# Nanobody mutations against a DUF3024 domain-containing protein

The target was a DUF3024 domain-containing protein from Desulfuromonadia.

Target sequence: MALPELVKRSVETKLQRYCEQKVPSDVPLRILYTLRGNSVTIIESRPHYCENDRWVEVPVAQFRFSPEQRLWSLYWADRNLRWHPYEGLDPDPKIETLLQEIDRDPTCIFWG

Starting nanobody, numbered sequentially along the chain: DVQLVESGGGSVQAGGSLRLSCAASGKSIIYFTMGWFRQAPGKEREGVAAGSFFYGKTYYADSVKGRFTVSLDNAENTVYLQMNSLKPEDTALYYCAANVEGNFKIIYPDSVDYWGQGTQVTVSS

The predicted pose of the binder on its target:
Amino acid sequence: MALPELVKRSVETKLQRYCEQKVPSDVPLRILYTLRGNSVTIIESRPHYCENDRWVEVPVAQFRFSPEQRLWSLYWADRNLRWHPYEGLDPDPKIETLLQEIDRDPTCIFWG
Amino acid sequence: DVQLVESGGGSVQAGGSLRLSCAASGKSIIYFTMGWFRQAPGKEREGVAAGSFFYGKTYYADSVKGRFTVSLDNAENTVYLQMNSLKPEDTALYYCAANVEGNFKIIYPDSVDYWGQGTQVTVSS
Repeated sequence: MALPELVKRSVETKLQRYCEQKVPSDVPLRILYTLRGNSVTIIESRPHYCENDRWVEVPVAQFRFSPEQRLWSLYWADRNLRWHPYEGLDPDPKIETLLQEIDRDPTCIFWG
Repeated sequence: DVQLVESGGGSVQAGGSLRLSCAASGKSIIYFTMGWFRQAPGKEREGVAAGSFFYGKTYYADSVKGRFTVSLDNAENTVYLQMNSLKPEDTALYYCAANVEGNFKIIYPDSVDYWGQGTQVTVSS
């Protein structure tokens, strides 16, 4: 279902800061998030490398909240845009833990 | 389209150094993930090093950490692999790789959009 309102507000603040920090202001690339139900998706939006004026949105990571367990689980997307559980991090109660893991990206599975 | 041309391969004694170059043509590579894979005879192609230089990220296989460095010369549209303290097990055909679509995975060659032709590195005992 949807996140509790207090959790949602805290999560959105943290996500907005992460997305803003991740992108240098002098480049034509954006990092965005969507929040739908209990799922946060981190998205890279960039110009298409050969088609003028076309933007491409590439899903990078997904955080799924279990209301029952009160834990966030981290997922990665394969080239066919199918989501797979990330094996390098157990579910965690803090979304910051997931943000730190994708930022470190020790296996290069998120930011390539 | 993007074309990748490797150079700088050769033979060297163990403990020596080589620098591989990958010159890209067509588009600026600063927005790409650029990397290096290698393949020894009878083995599968494996990821060595890569850079998502736009994000300020580089990553290395455990077997090369501390010895190899990937870097970008944006003015020359060229990515480099500096290989130091070379070992006989580094002997392989080294390929430049580019990912332009996103979601690059160094452990999955299938995530590479464009490959170079390869340059041979041979490290003798």

Nothing was tested at the bench, so all structures and binding outcomes here are computed predictions.

## Trial 1: Phe54Asn, Phe104Val, Ser111Thr

The binder's Phe54, in CDR2, lay against the target's Val23, Pro24, Val27 and Leu29. In CDR3, Phe104 touched target Gly112, and Ser111 made a backbone hydrogen bond with target Arg79.

Together, the mutations were predicted to weaken binding, and the starting design remained the running best. The variant had no reliable pose. Small, polar asparagine probably suited the hydrophobic patch poorly, though no mutation could be singled out.

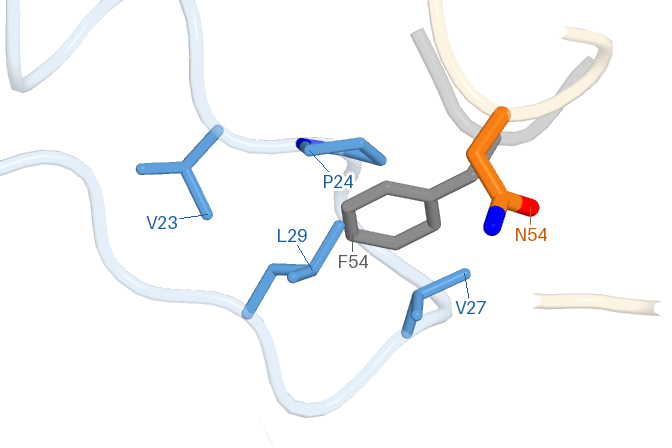
Phe54Asn beside target Val23, Pro24, Val27 and Leu29, with the old side chain gray, the new one orange and target residues blue. Here and below, any dashes link polar atoms that lie close in one sampled model; only those that persist from model to model count as bonds in the text.

## Trial 2: Tyr59Gln, Asp110Glu, Tyr114Asn

Binder Tyr59 (CDR2) rested on target Cys108. In CDR3, Asp110 made a backbone hydrogen bond with target Arg79, while Tyr114 both packed against and hydrogen-bonded to target Tyr49.

Predicted binding after these mutations was weaker, and they were dropped. The model could not place the variant with confidence. Losing two aromatic rings may have removed useful packing surface.

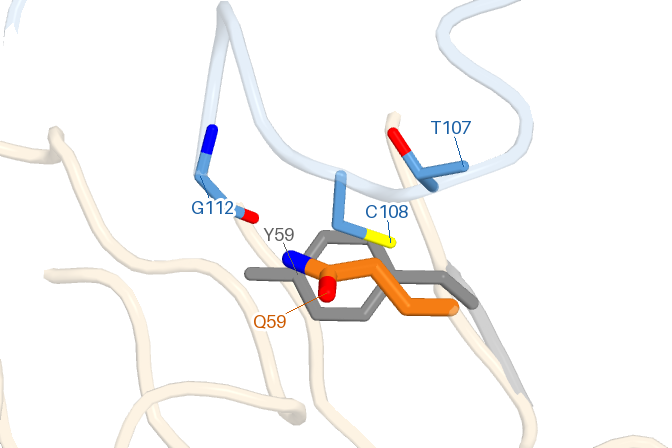
Tyr59Gln, overlaid on the earlier pose, with target Thr107, Cys108 and Gly112.

## Trial 3: Ser52Tyr, Tyr55Lys, Phe104Thr

In the binder's CDR2, Ser52 hydrogen-bonded to the backbone of target Trp111. Tyr55 nestled among target Lys22, Leu29, Glu44 and Trp111, with a hydrogen bond to Glu44. Binder Phe104 touched target Gly112.

Computed binding strength seemed lower than for the running best, so the variant was set aside. No dependable pose emerged. Tyrosine may have crowded position 52, or lysine may have been a poor substitute for the ring at 55.

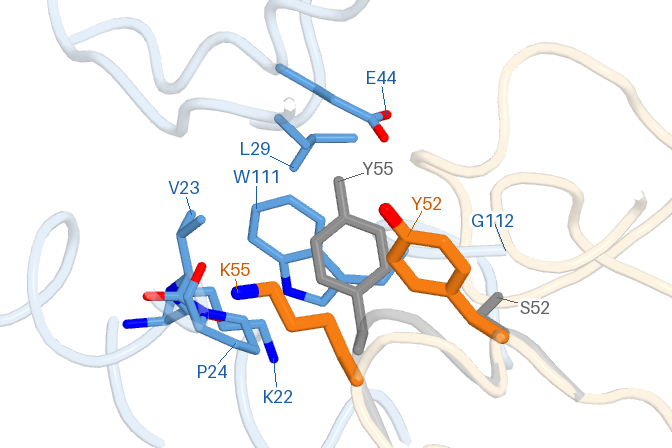
Tyr55Lys and Ser52Tyr, overlaid on the earlier pose, near target Lys22, Leu29, Glu44, Trp111 and Gly112.

## Trial 4: Tyr55Trp, Lys105Val, Asp110Asn

Binder Tyr55 and Asp110 had the contacts described above. Lys105, in CDR3, lay against target Trp76 and Ile109 and hydrogen-bonded to the backbone of target Ala77 and Ile109.

The predictions made this set a loss for binding, and it was not kept. Its placement was uncertain. Valine cannot offer lysine's side-chain hydrogen bonds, but bulkier tryptophan or the loss of aspartate's charge could also have contributed.

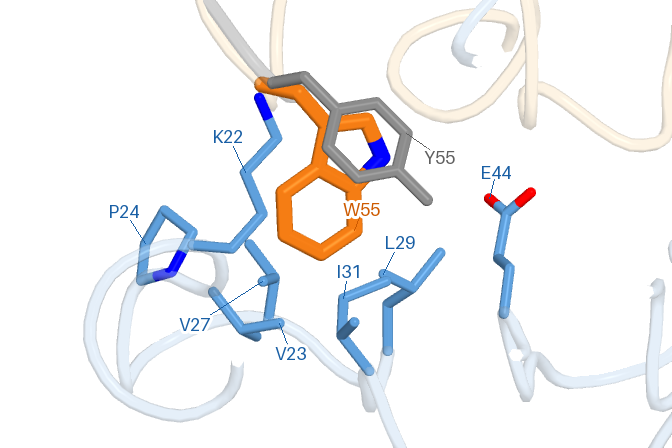
Tyr55Trp, overlaid on the earlier pose, among target Lys22, Val23, Pro24, Leu29, Ile31 and Glu44.

## Trial 5: Tyr31Asn, Tyr55Arg, Lys105Gly

The binder's Tyr31, in CDR1, covered target Val27 and Pro28 and made a backbone hydrogen bond with target Arg46. Binder Tyr55 and Lys105 both reached the target's C-terminal loop, at Trp111 and Ile109 respectively.

Under these mutations, predicted affinity went down, and the running best stood. No convincing complex formed in the model. Replacing three well-engaged side chains at once probably removed too much packing.

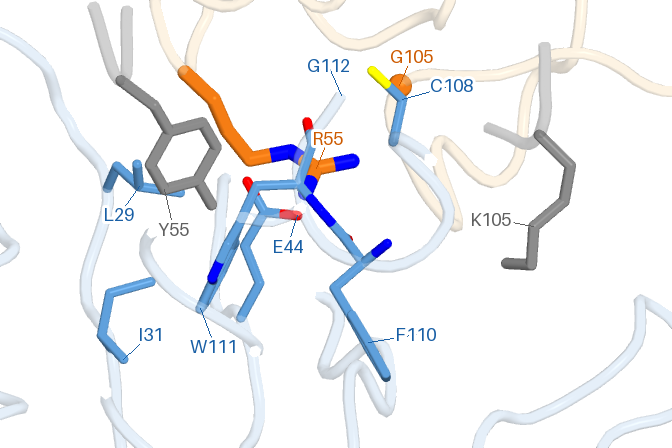
Tyr55Arg and Lys105Gly near target Leu29, Glu44, Cys108, Phe110, Trp111 and Gly112.

## Trial 6: Thr33Ile, Tyr59Ile, Phe104Met

Binder Thr33 (CDR1) and Phe104 both touched target Gly112, and Tyr59 rested on target Cys108.

With these mutations, the binder ended up binding worse in the model, and none was retained. The pose was unresolved. All three replacements were hydrophobic, which suggested that nonpolar character alone was not enough at this end of the target.

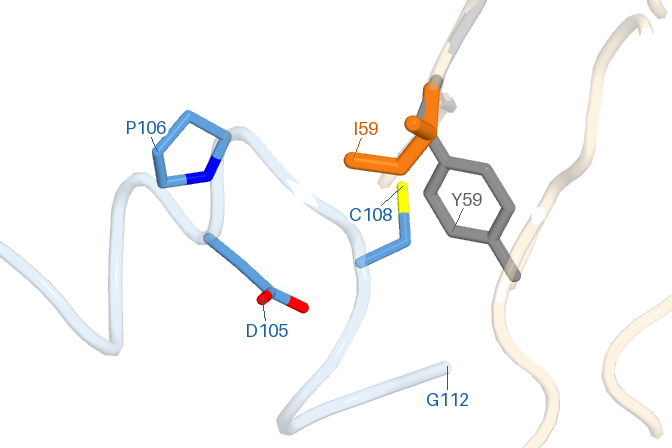
Tyr59Ile, overlaid on the earlier pose, with target Asp105, Pro106, Cys108 and Gly112.

## Trial 7: Thr33Ser, Ser52Asp, Phe104His

All three original binder residues met the target's last two residues: Thr33 and Phe104 at Gly112, and Ser52 at the backbone of Trp111.

The combination was predicted to weaken binding and was discarded. It gave no trustworthy pose. Aspartate, normally unable to donate a side-chain hydrogen bond, may have been a poor partner for backbone oxygens, but its effect was not isolated.

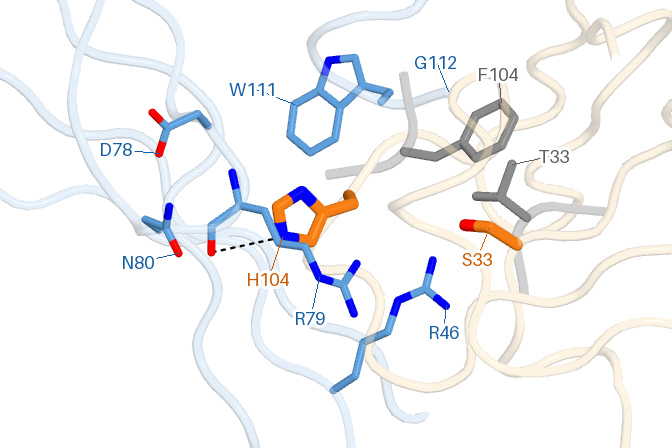
Phe104His and Thr33Ser near target Arg46, Asp78, Arg79, Trp111 and Gly112.

## Trial 8: Val100Pro

The binder's Val100, in CDR3, made a backbone hydrogen bond with target Arg46 and leaned on target Tyr49.

Modelled binding after Val100Pro was weaker, so valine stayed. Without a reliable pose, contacts could not explain the result. Proline restricts the backbone, which may not have suited the loop with its neighbors at the time.

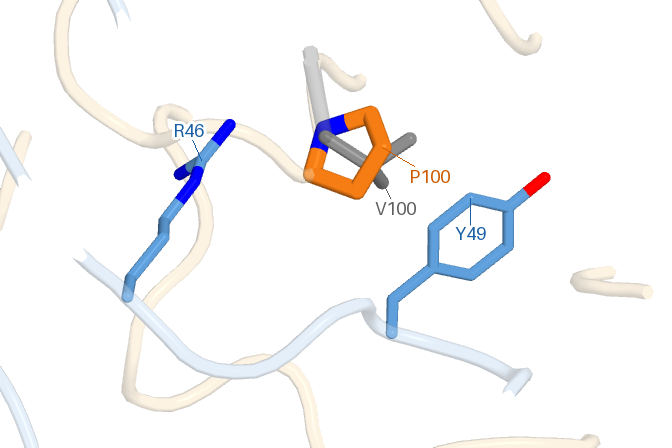
Val100Pro, overlaid on the earlier pose, beside target Arg46 and Tyr49.

## Trial 9: Ile30Tyr, Asn103Arg, Ile107Pro

Binder Ile30 (CDR1) and Ile107 (CDR3) had no consistent contact with the target. Asn103, also in CDR3, hydrogen-bonded to the backbone of target Pro59.

Predicted binding strength seemed lower than for the running best, and the set was dropped. The variant could not be positioned reliably. Residues outside the interface can still shape a loop, so any of the three might have been responsible.

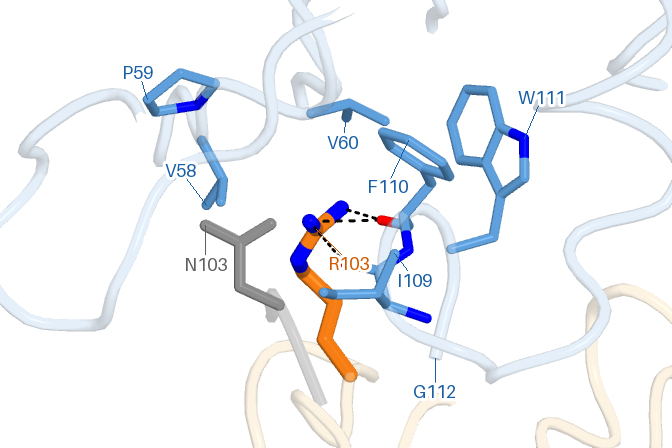
Asn103Arg near target Val58, Pro59, Val60, Phe110, Trp111 and Gly112.

## Trial 10: Tyr55Phe

This mutation removed only the hydroxyl of binder Tyr55, which hydrogen-bonded to target Glu44 and packed against target Lys22, Leu29, Glu44 and Trp111.

By the predictions, Tyr55Phe made little difference to binding, and the running best kept tyrosine. Phenylalanine still met target Leu29 and Trp111 but lost Lys22 and Glu44. The ring's packing therefore appeared to matter more than the hydrogen bond.

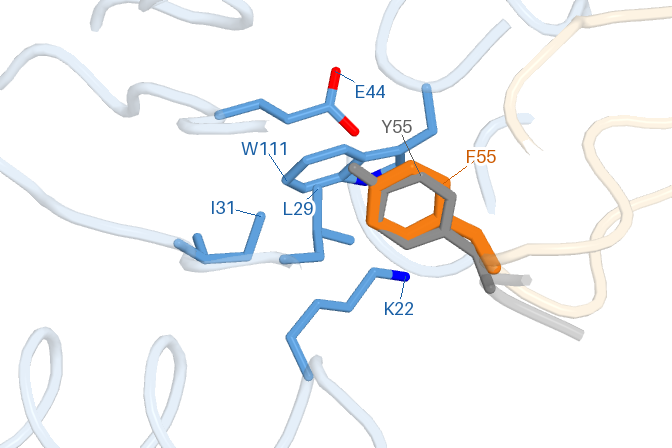
Tyr55Phe among target Lys22, Leu29, Ile31, Glu44 and Trp111.

## Trial 11: Tyr55Val

Here valine replaced the whole ring of binder Tyr55, which sat against target Leu29 and Trp111.

Under Tyr55Val, computed affinity went down, and the mutation was not adopted. No clear pose remained. Given the phenylalanine result, valine was probably too short to reach both target side chains.

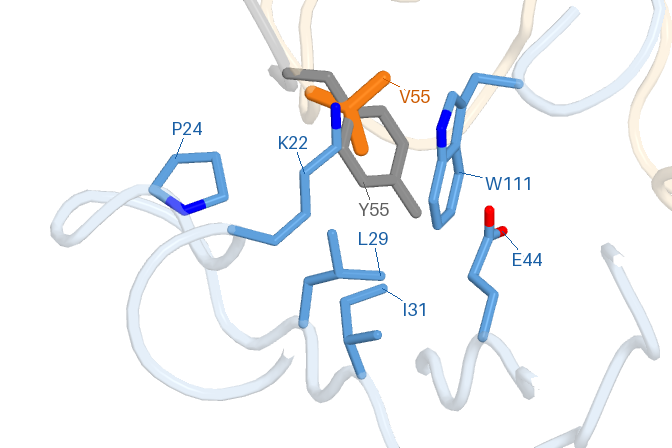
Tyr55Val with target Lys22, Pro24, Leu29, Ile31, Glu44 and Trp111.

## Trial 12: Glu101Asn

The binder's Glu101, in CDR3, only grazed target Arg46, Tyr49 and Val56.

As for Glu101Asn, the binder ended up with better predicted binding, and this became the running best. Asn101 settled against target Tyr49. Binder Asp110 traded its backbone hydrogen bond with target Arg79 for a salt bridge, while Lys105 stopped packing against target Trp76 and Ile109. A shorter, neutral side chain probably fitted more easily beside Tyr49 and let the loop adjust.

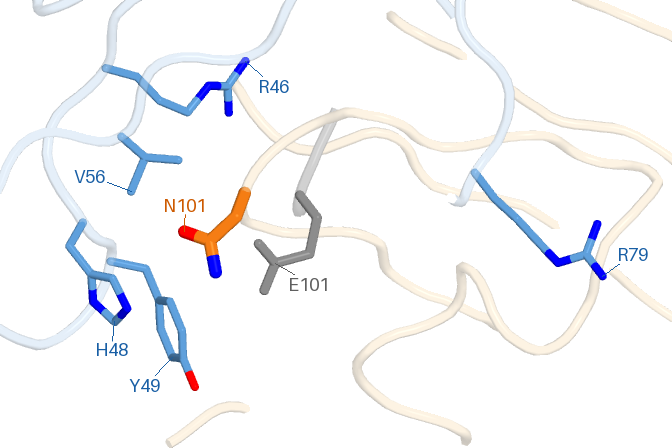
Glu101Asn with target Arg46, His48, Tyr49, Val56 and Arg79.

## Trial 13: Tyr108Leu

In the new running best, binder Tyr108 (CDR3) lay against target Arg79.

Tyr108Leu was predicted to weaken binding greatly, and tyrosine was retained. The variant lacked a credible pose. An aromatic face can stack with arginine's flat, charged end, an interaction that leucine probably could not replace.

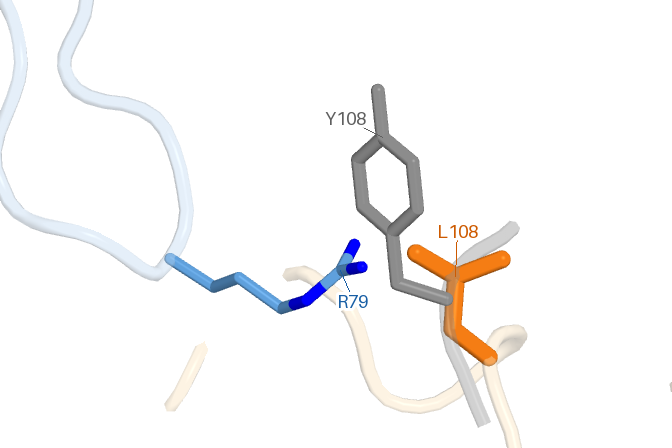
Tyr108Leu beside target Arg79.

## Trial 14: Phe32Trp, Val100Pro, Asn103Arg

At this stage, binder Phe32 (CDR1) had no steady target contact. Val100 still met target Arg46 and Tyr49, and Asn103 lay against target Val58 and Leu81.

Predicted binding after these mutations was much stronger, and all three joined Asn101 in the running best. Trp32 only brushed target Tyr49, while Pro100 preserved valine's contacts. Arg103 formed a salt bridge with target Glu44 and touched Gly112, although it also came near the like-charged Arg46. Elsewhere, binder Val2 reached target Tyr49, Tyr59 reached Gly112, and Asn101 hydrogen-bonded to His48.

The salt bridge and a stiffer loop were plausible contributors, but neither was isolated. Val100Pro and Asn103Arg had each appeared in a variant that fared worse, so their value probably depended on the surrounding residues.

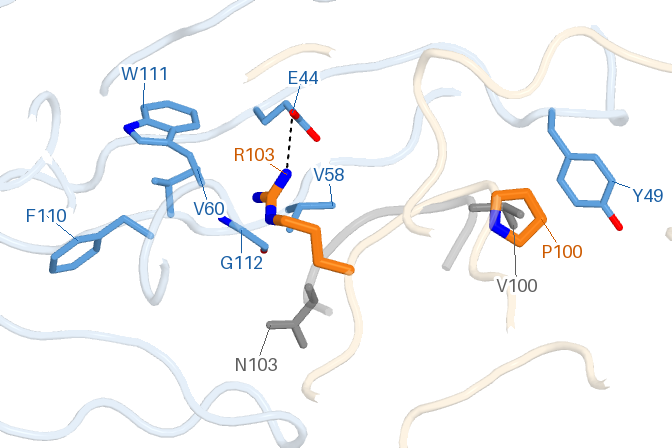
Asn103Arg and Val100Pro with target Glu44, Tyr49, Val58, Val60, Trp111 and Gly112.

## Trial 15: Tyr31Leu

Binder Tyr31 now spanned target Val27, Pro28 and Leu29, keeping its backbone hydrogen bond with Arg46.

Modelled binding strength for Tyr31Leu seemed lower than for the running best, so tyrosine stayed. Leucine kept the backbone bond but none of the packing. Binder Tyr55 gained contact with target Leu29, while Lys27 lost its hydrogen bond to the backbone of target Tyr49. The broad ring probably covered this hydrophobic loop in a way leucine could not.

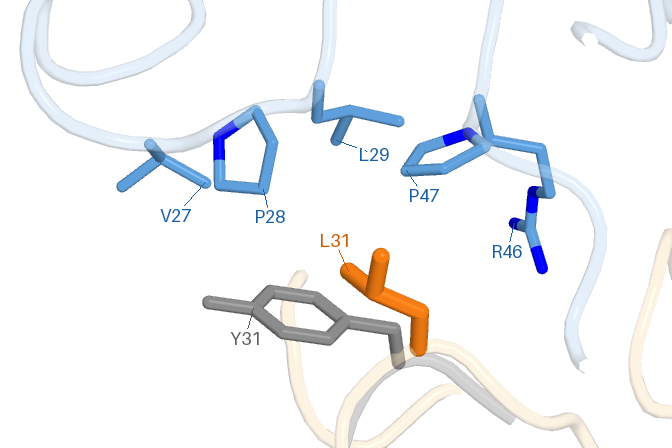
Tyr31Leu with target Val27, Pro28, Leu29, Arg46 and Pro47.

## Trial 16: Ser52Asn

Binder Ser52 hydrogen-bonded to the backbone of target Trp111 and touched Gly112.

In the model, Ser52Asn was essentially neutral for binding, and serine was kept. Asparagine reproduced both contacts, suggesting that either compact hydrogen-bond donor could serve here.

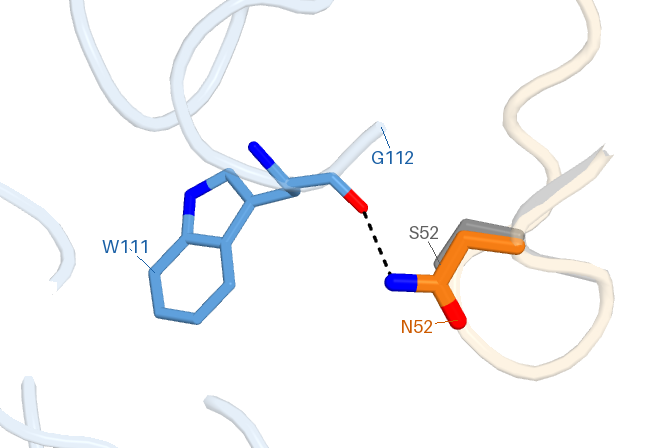
Ser52Asn beside target Trp111 and Gly112.

## Trial 17: Asn101Glu

This mutation restored the binder's original glutamate. Asn101 packed against target His48, Tyr49 and Val56, hydrogen-bonding to His48 and to the backbone of Tyr49.

Under Asn101Glu, predicted affinity fell sharply, and asparagine stayed. Glutamate kept the His48 bond and Tyr49 packing but lost the rest. Binder Lys27 rearranged its hydrogen bonds, Tyr31 shifted from target Val27 toward Arg46, and Lys57 lost contact with target Asp105. In line with trial 12, asparagine's shorter reach and donor amide probably suited this loop better than a carboxylate.

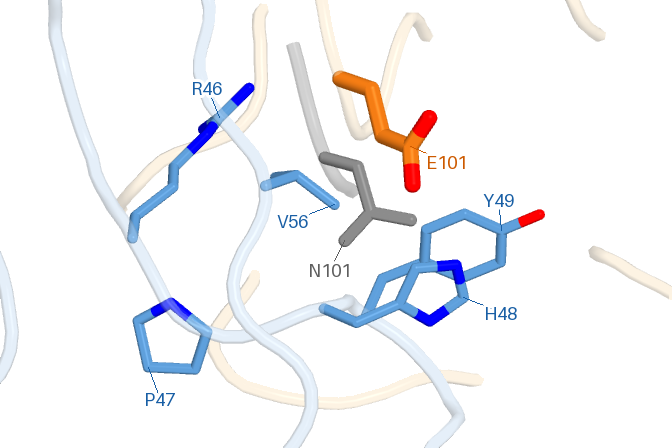
Asn101Glu with target Arg46, Pro47, His48, Tyr49 and Val56.

## The final design and what the target wants

The best design overall came from trial 14 and carried Phe32Trp, Val100Pro, Glu101Asn and Asn103Arg. It was predicted to bind far better than the start, with moderate confidence in the interface.

Final nanobody: DVQLVESGGGSVQAGGSLRLSCAASGKSIIYWTMGWFRQAPGKEREGVAAGSFFYGKTYYADSVKGRFTVSLDNAENTVYLQMNSLKPEDTALYYCAANPNGRFKIIYPDSVDYWGQGTQVTVSS

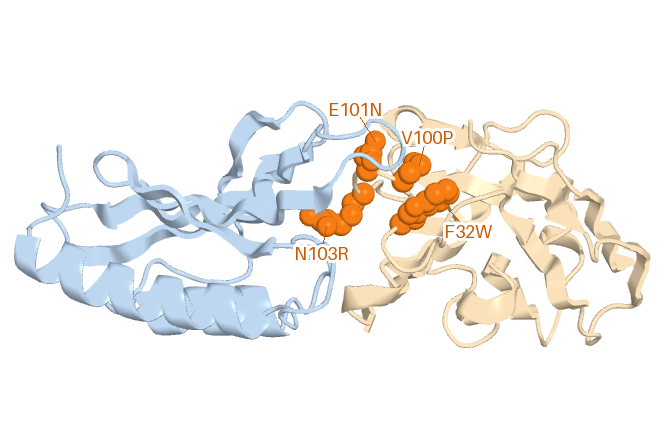
The final complex, with the target pale blue, the binder pale orange and side chains that differ from the start shown as orange spheres.

The predictions favored aromatic rings at binder position 31, over target Val27 to Leu29; at 55, against target Trp111; and at 108, against target Arg79. Tyrosine served at all three, and phenylalanine did about as well at 55. Binder Phe54 and Tyr59 also supplied packing, but were changed only alongside other residues.

The clearest polar preference was for asparagine over glutamate at binder position 101, beside target His48 and Tyr49. Position 52 accepted serine or asparagine against the backbone of target Trp111. Salt bridges joined binder Arg103 to target Glu44 and binder Asp110 to target Arg79, while Lys57 and Lys105 hydrogen-bonded to backbone near the target's C-terminus. Trp32, Pro100 and Arg103 were supported only as a group, alongside Asn101.

The predictions argued against aliphatic replacements for the rings at 31, 55 and 108, against glutamate at 101, and against adding Pro100 alone to the starting loop.